# Mutating a nanobody against a DUF4286 protein

The target is a DUF4286 domain-containing protein from Bacteroidota.

Target sequence: MIIYNVTVNVDNDIAEDWVQWMKTKHIPDVMNTGKFEDFKFCKILTAQQDETGQTFAIQYFCKDLDTLNDYQQNDAPALQQEHTERYGNKAAAFRTLLEEV

Starting nanobody, numbered sequentially along the chain: QVQLVESGGGLVQAGGSLRLSCAASGFTVSDYAMGWYRQAPGKQRELVAAILNKDFTFYGDSVKGRFTISRGNAKNTVYLQMNSLSVEDTAVYYCARGRRGRSVGDGEEEYDYWGQGTQVTVSS

Here is the predicted structure of the unmutated complex.
Amino acid sequence: MIIYNVTVNVDNDIAEDWVQWMKTKHIPDVMNTGKFEDFKFCKILTAQQDETGQTFAIQYFCKDLDTLNDYQQNDAPALQQEHTERYGNKAAAFRTLLEEV
Amino acid sequence: QVQLVESGGGLVQAGGSLRLSCAASGFTVSDYAMGWYRQAPGKQRELVAAILNKDFTFYGDSVKGRFTISRGNAKNTVYLQMNSLSVEDTAVYYCARGRRGRSVGDGEEEYDYWGQGTQVTVSS
Repeated sequence: MIIYNVTVNVDNDIAEDWVQWMKTKHIPDVMNTGKFEDFKFCKILTAQQDETGQTFAIQYFCKDLDTLNDYQQNDAPALQQEHTERYGNKAAAFRTLLEEV
Repeated sequence: QVQLVESGGGLVQAGGSLRLSCAASGFTVSDYAMGWYRQAPGKQRELVAAILNKDFTFYGDSVKGRFTISRGNAKNTVYLQMNSLSVEDTAVYYCARGRRGRSVGDGEEEYDYWGQGTQVTVSS
């Protein structure tokens, strides 16, 4: 199982809106691509010393790298652009690929 | 014209510290995610640290708790404070700019400009 992990830091003034938008719009749109089997959406409880805002992790579970590569090439650009257009510089995302061991 | 110039490398004893600097020109560092990579002889280049929007940071597992990435916006410079160095930290260290603004991943393809590198050598 491949895990597409997205860690997002969001400003406090948009965090409530962002969580709601993630739950009701963005994560459903990602899942509706048909490329992922499941997801986890979590708030990260351990903050960095000088970190502002709130940090979350979204883990999307994908059966293999070929499926994930298809998502990255054909679906991800539009979905990432929609997020950037809505939140601009108030959110920053770090993407990590994981494999279950 | 985008340029990244690393400095601050050198020879240091194990357990010691170094601070690397990456002076940027042609863009504003606070508008981009910035990263430090390193390459040891015979190994692939690996992510050391990244700094995203608002000083939000990520670290490679082997350097977590020992290294700190930061920005000096007044000097348009990115820093890497390296503490508790060991011989396994010996490498050429590269500064890199995120390709797509303030969001990046841990892959090299996420970065569009690279510095020439600065050598760090840790002696036992």

All structures and binding outcomes described here are computed predictions, not measurements.

1. The predicted effect of G105R is that binding gets weaker than in the starting design. In the nanobody's CDR3, G105 only grazes target strand residues F94 and R95. Arginine may be too bulky here, but the mutant cannot be placed reliably on the target, so its contacts are unknown. The starting design remains the current lead.

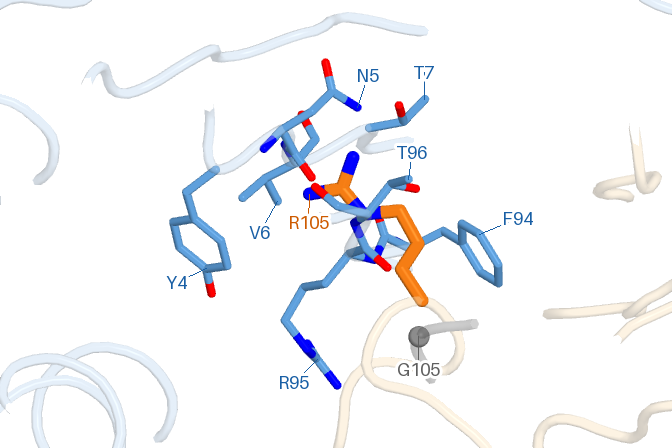
G105R is overlaid on the earlier design's pose near target F94, R95 and T96, with the old side chain gray, the new one orange and target residues blue. In every panel, a dashed line is a polar contact in that particular model; the discussion ignores those that don't recur across predictions.

2. The S103V/G105L mutant is predicted to bind less strongly than the current lead. In CDR3, S103 rests against target A93 and hydrogen bonds to its backbone. Valine lacks the hydroxyl for that bond, and leucine adds bulk where glycine had none. Either could be responsible, and no dependable pose emerges to tell them apart. Neither is kept.

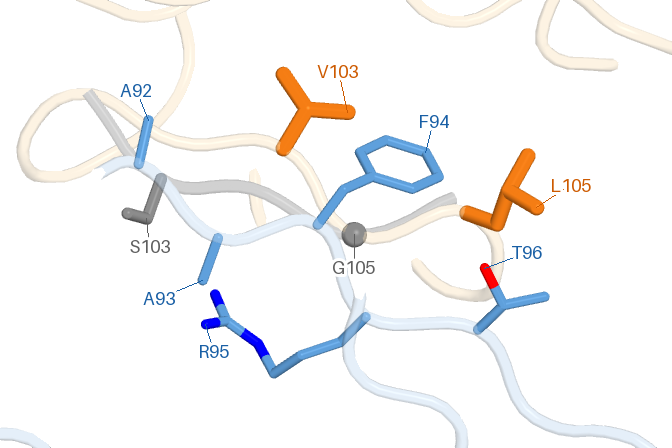
S103V and G105L are overlaid on the earlier design's pose beside target A93, F94 and R95.

3. Predicted affinity with L52A and N53R is compromised. In CDR2, L52 lies against target A92, A93 and F94, while N53 hydrogen bonds to the backbone of target loop residue N89. Alanine gives up hydrophobic surface, and arginine may be too long to replace asparagine, though the mutant's placement is too uncertain to check. The current lead stands.

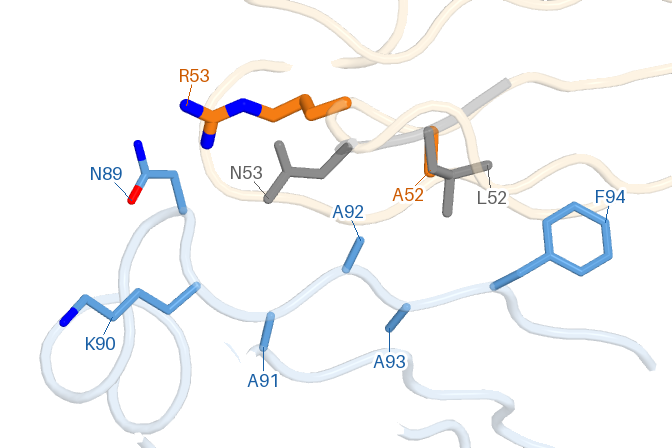
L52A and N53R are shown with target N89, A92, A93 and F94.

4. If the nanobody acquires F58M, the complex is expected to be more stable. The CDR2 phenylalanine contacts target T7 and F94, whereas methionine keeps only F94. Nearby, nanobody N53 gains a hydrogen bond to the target's A91 backbone and contact with its A92, and nanobody K54 meets target N89. The flexible methionine may let the whole loop settle more closely. This mutant becomes the current lead.

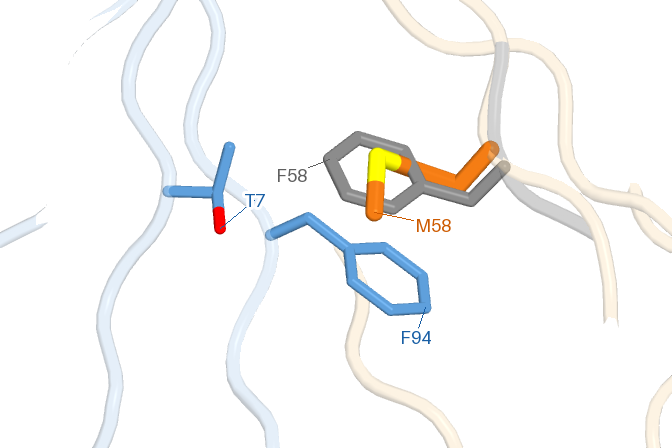
F58M is shown with target T7 and F94.

5. With L52V and R102Q, predicted binding improves over the current lead. In CDR2, valine retains target A92 but gives up A93 and F94. Nanobody A50 now reaches that F94, while nanobody K54 stops packing against target D11. In CDR3, R102 touches and hydrogen bonds to target N89; glutamine instead meets target T84 and forms a main-chain hydrogen bond with target A93. Extra backbone pairing may explain the gain, but neither mutation is tested alone. Both are carried forward.

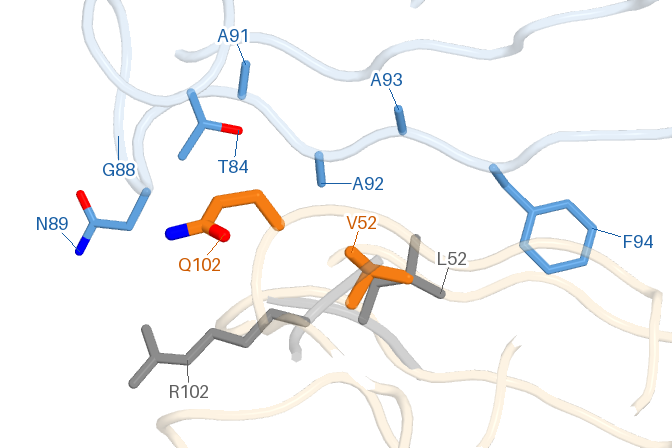
L52V and R102Q are shown with target T84, N89, A92, A93 and F94.

6. Set against the current lead, the D106M/G107L mutant is predicted to bind far more weakly. In CDR3, D106 lies against target F94 and T96 and pairs its backbone with target R95, while G107 has no lasting contact. Removing a charge and a flexible glycine could disturb the loop's shape, although no trustworthy pose is available to show this. Both mutations are dropped.

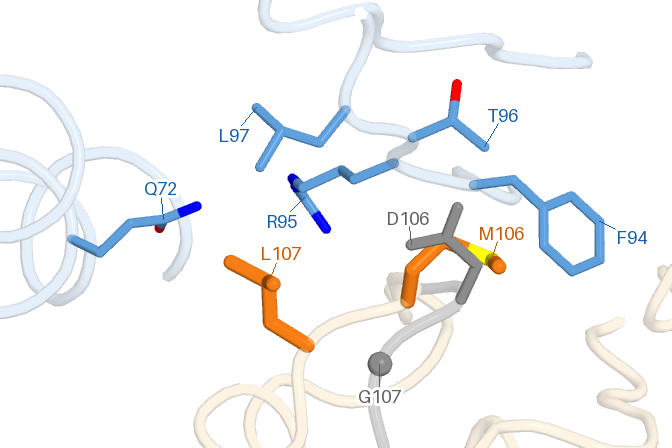
D106M and G107L are shown with target F94, R95, T96 and L97.

7. The predicted effect of N53L with V104I is weaker binding. Leucine cannot make the CDR2 asparagine's hydrogen bond to the target's A91 backbone, and it touches target N89 instead of A92. In CDR3, isoleucine preserves valine's contact with target F94 and its backbone bonds to target A93 and R95, although nanobody Q102 leaves target T84. Position 53 changes more visibly, but either mutation could carry the cost. Neither is retained.

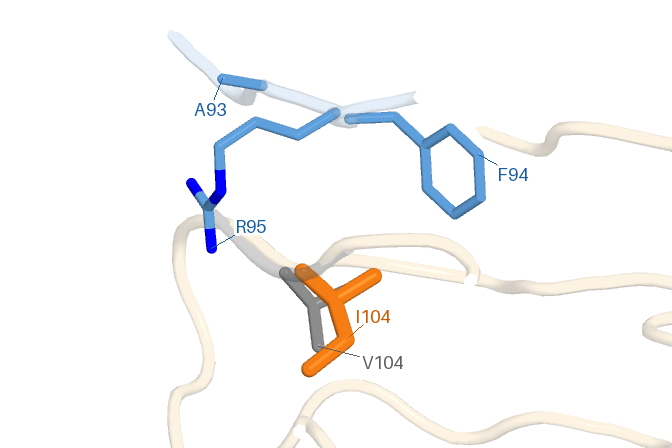
V104I is shown with target A93, F94 and R95.

8. The F56M mutant is predicted to bind much less strongly. The CDR2 ring spans target T7, N9, T55 and A92; methionine keeps the first two and adds target F94. Nanobody N53 loses its hold on target A91 and A92, and framework L47 leaves target F94. New contacts from nanobody D31, V52 and Q102 do not compensate. The broad, rigid ring seems to help seat CDR2, and F56 stays.

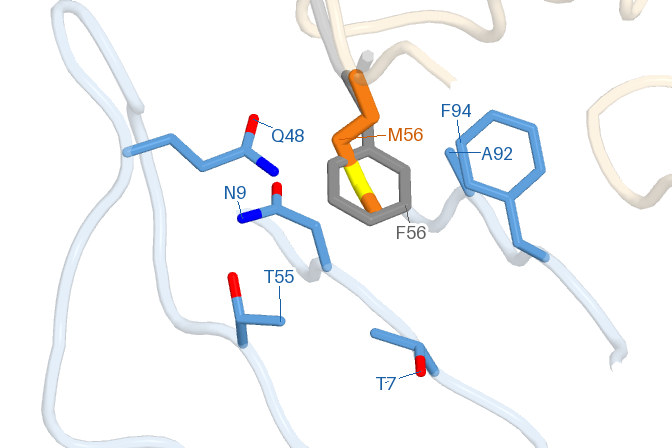
F56M is shown with target T7, N9, T55, A92 and F94.

9. Predicted affinity with N53G and D106M is reduced. Glycine loses the hydrogen bond to target A91 and only brushes A92. Methionine still lies against target F94 and T96, but the backbone bond to target R95 disappears. Other contacts shuffle: nanobody D55 gains a hydrogen bond to target T52, for example, while nanobody A50 leaves target F94. This pair alone cannot show which mutation matters, and the current lead is unchanged.

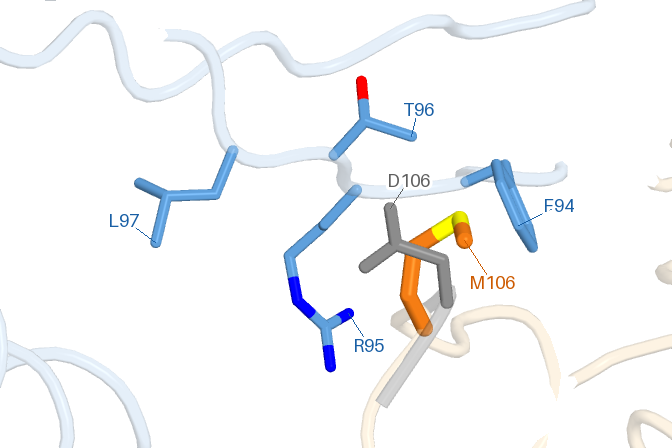
D106M is shown with target F94, R95, T96 and L97.

10. If the nanobody acquires D55N and D106M, the complex is expected to be less stable. In CDR2, D55 has no persistent contact, and asparagine hardly reaches target T52. M106 preserves the aspartate's contacts, including the backbone bond. Nanobody F56 gains target A93, while nanobody A50 and Q102 lose target F94 and T84, respectively. These small shifts do not clearly explain the result. Both mutations are discarded.

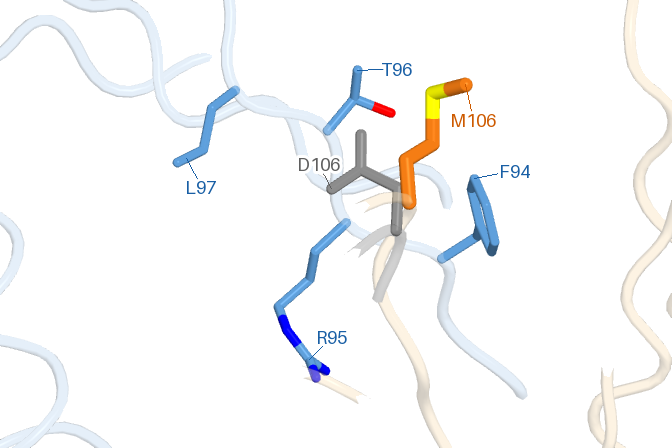
D106M is shown beside target F94, R95 and T96.

11. With D106M and E110D, predicted binding deteriorates sharply versus the current lead. In CDR3, E110 forms a salt bridge with target R95, the residue whose backbone pairs with nanobody D106. Aspartate keeps the negative charge but shortens its reach, so both links to that arginine may suffer. The mutant has no reliable bound arrangement and is set aside.

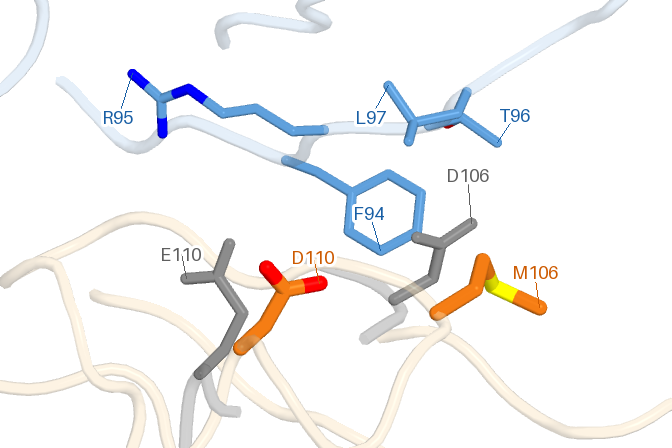
D106M and E110D are shown with target F94, R95 and T96.

12. Compared with the current lead, D106M alone is predicted to bind far more weakly, so this mutation suffices for a large loss without a second change. No convincing pose remains to show why. Aspartate makes no salt bridge with the target here, but its short, charged side chain may suit the CDR3 conformation beside target F94 and T96 better than a long hydrophobic one. The nanobody keeps D106.

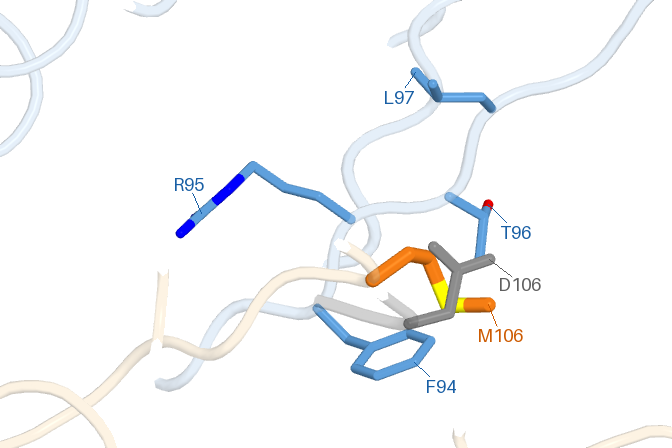
D106M is shown next to target residues F94 through L97.

13. The predicted effect of S103Y with E110Q is much weaker binding. In the current lead, S103 sits against target A93 and hydrogen bonds to target R95, the salt-bridge partner of nanobody E110. Tyrosine may crowd the strand, while glutamine removes the complementary charge. The mutant's position is unresolved and the two effects cannot be separated. Neither mutation is kept.

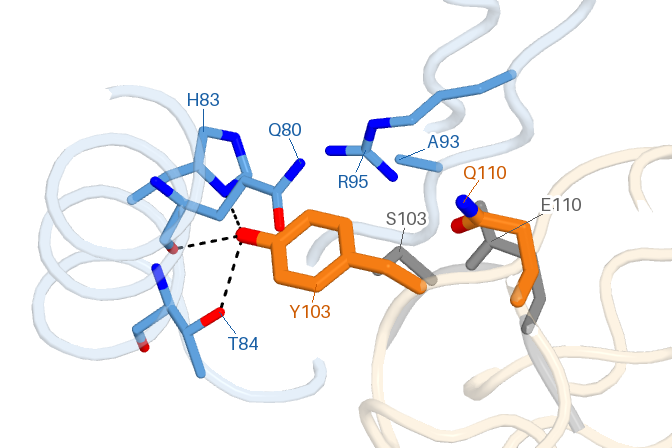
S103Y and E110Q are shown with target Q80, H83, T84, A93 and R95.

14. The N53Y/D55Q mutant is expected to bind less strongly. In CDR2, tyrosine trades asparagine's contacts with target A91 and A92 for one with target N89, as leucine did. Position 55 makes no sustained contact before or after. A large residue may fit poorly at 53, though the lost charge at 55 could also matter. The current lead stands.

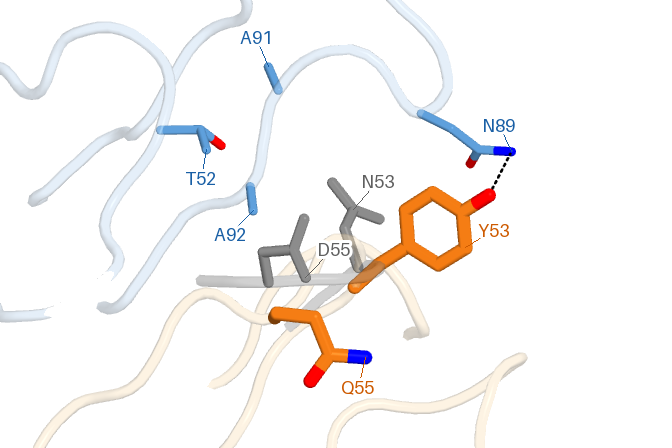
N53Y and D55Q are shown with target T52, N89, A91 and A92.

15. Predicted affinity with N53G alone is essentially unaltered. Glycine gives up the hydrogen bond to the target's A91 backbone and scarcely meets its A92, and nanobody Q102 leaves target T84. That bond therefore appears dispensable, perhaps because glycine's backbone freedom offsets its loss. The current lead keeps N53.

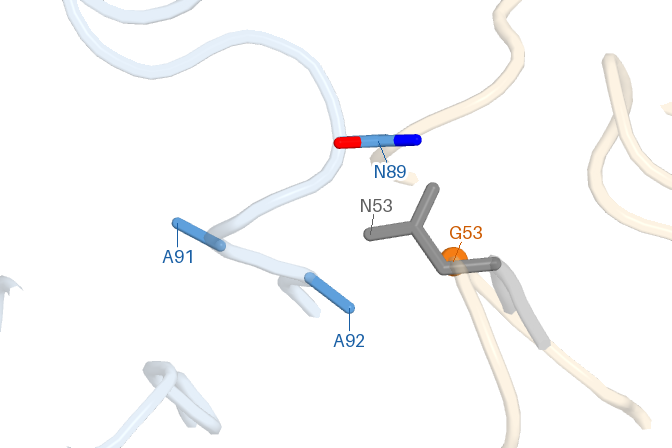
N53G is shown with target N89, A91 and A92.

16. Against the current lead, the N53G/R100D mutant is predicted to bind far more tightly. G53 again only skims target A92. In CDR3, R100 hydrogen bonds to target Q80, whereas aspartate has no steady partner. Nanobody D55 gains a hydrogen bond to target T52, and nanobody Q102 shifts from target T84 to N89. Since N53G alone changes little, the gain points to R100D, at least alongside glycine. Direct contacts do not explain it; reversing the charge may favor the bound shape of CDR3. Both mutations are kept.

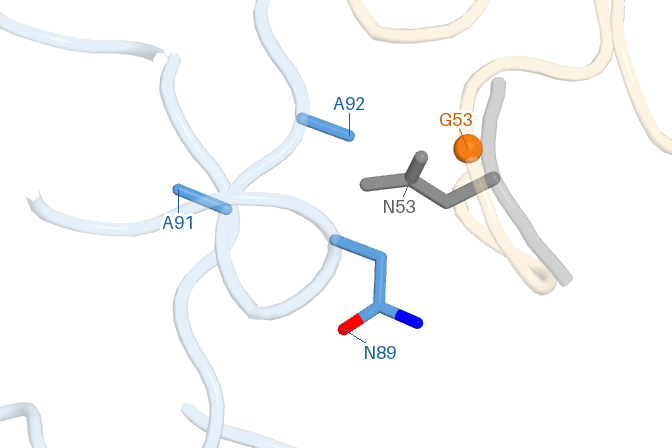
N53G is shown beside target N89, A91 and A92.

The best design overall carries L52V, N53G, F58M, R100D and R102Q. It has a confidently modelled interface and is predicted to bind far better than the starting nanobody.

Final sequence: QVQLVESGGGLVQAGGSLRLSCAASGFTVSDYAMGWYRQAPGKQRELVAAIVGKDFTMYGDSVKGRFTISRGNAKNTVYLQMNSLSVEDTAVYYCARGRDGQSVGDGEEEYDYWGQGTQVTVSS

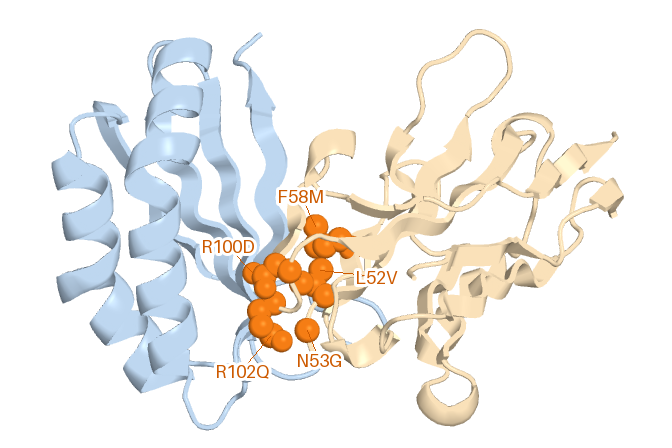
The whole final complex is shown with the target pale blue, the nanobody pale orange and the side chains that differ from the start as orange spheres.

For this target, the predictions favor a CDR3 that runs along the strand from A93 to T96. Nanobody Q102, V104 and D106 pair their backbones with target A93 and R95, while a small hydroxyl at nanobody 103 and a glutamate at 110 also engage that arginine. Aspartate is preferred to methionine at 106 and, alongside G53, to arginine at 100.

Beside this pairing, the predictions favor hydrophobic cover for target F94 from nanobody L47, A50, M58 and V104, with flexible methionine preferred to phenylalanine at 58. CDR2 fares best with an aromatic ring at 56, compact residues at 52 and 53, and K54 in place to form a salt bridge with target D11.

The nanobody changes to avoid most clearly are methionine at 56 or 106 and arginine at 105, each predicted to weaken binding on its own. Bulky residues at 53 or 103 and replacements for E110 also look unfavorable, although that evidence comes only from paired mutations.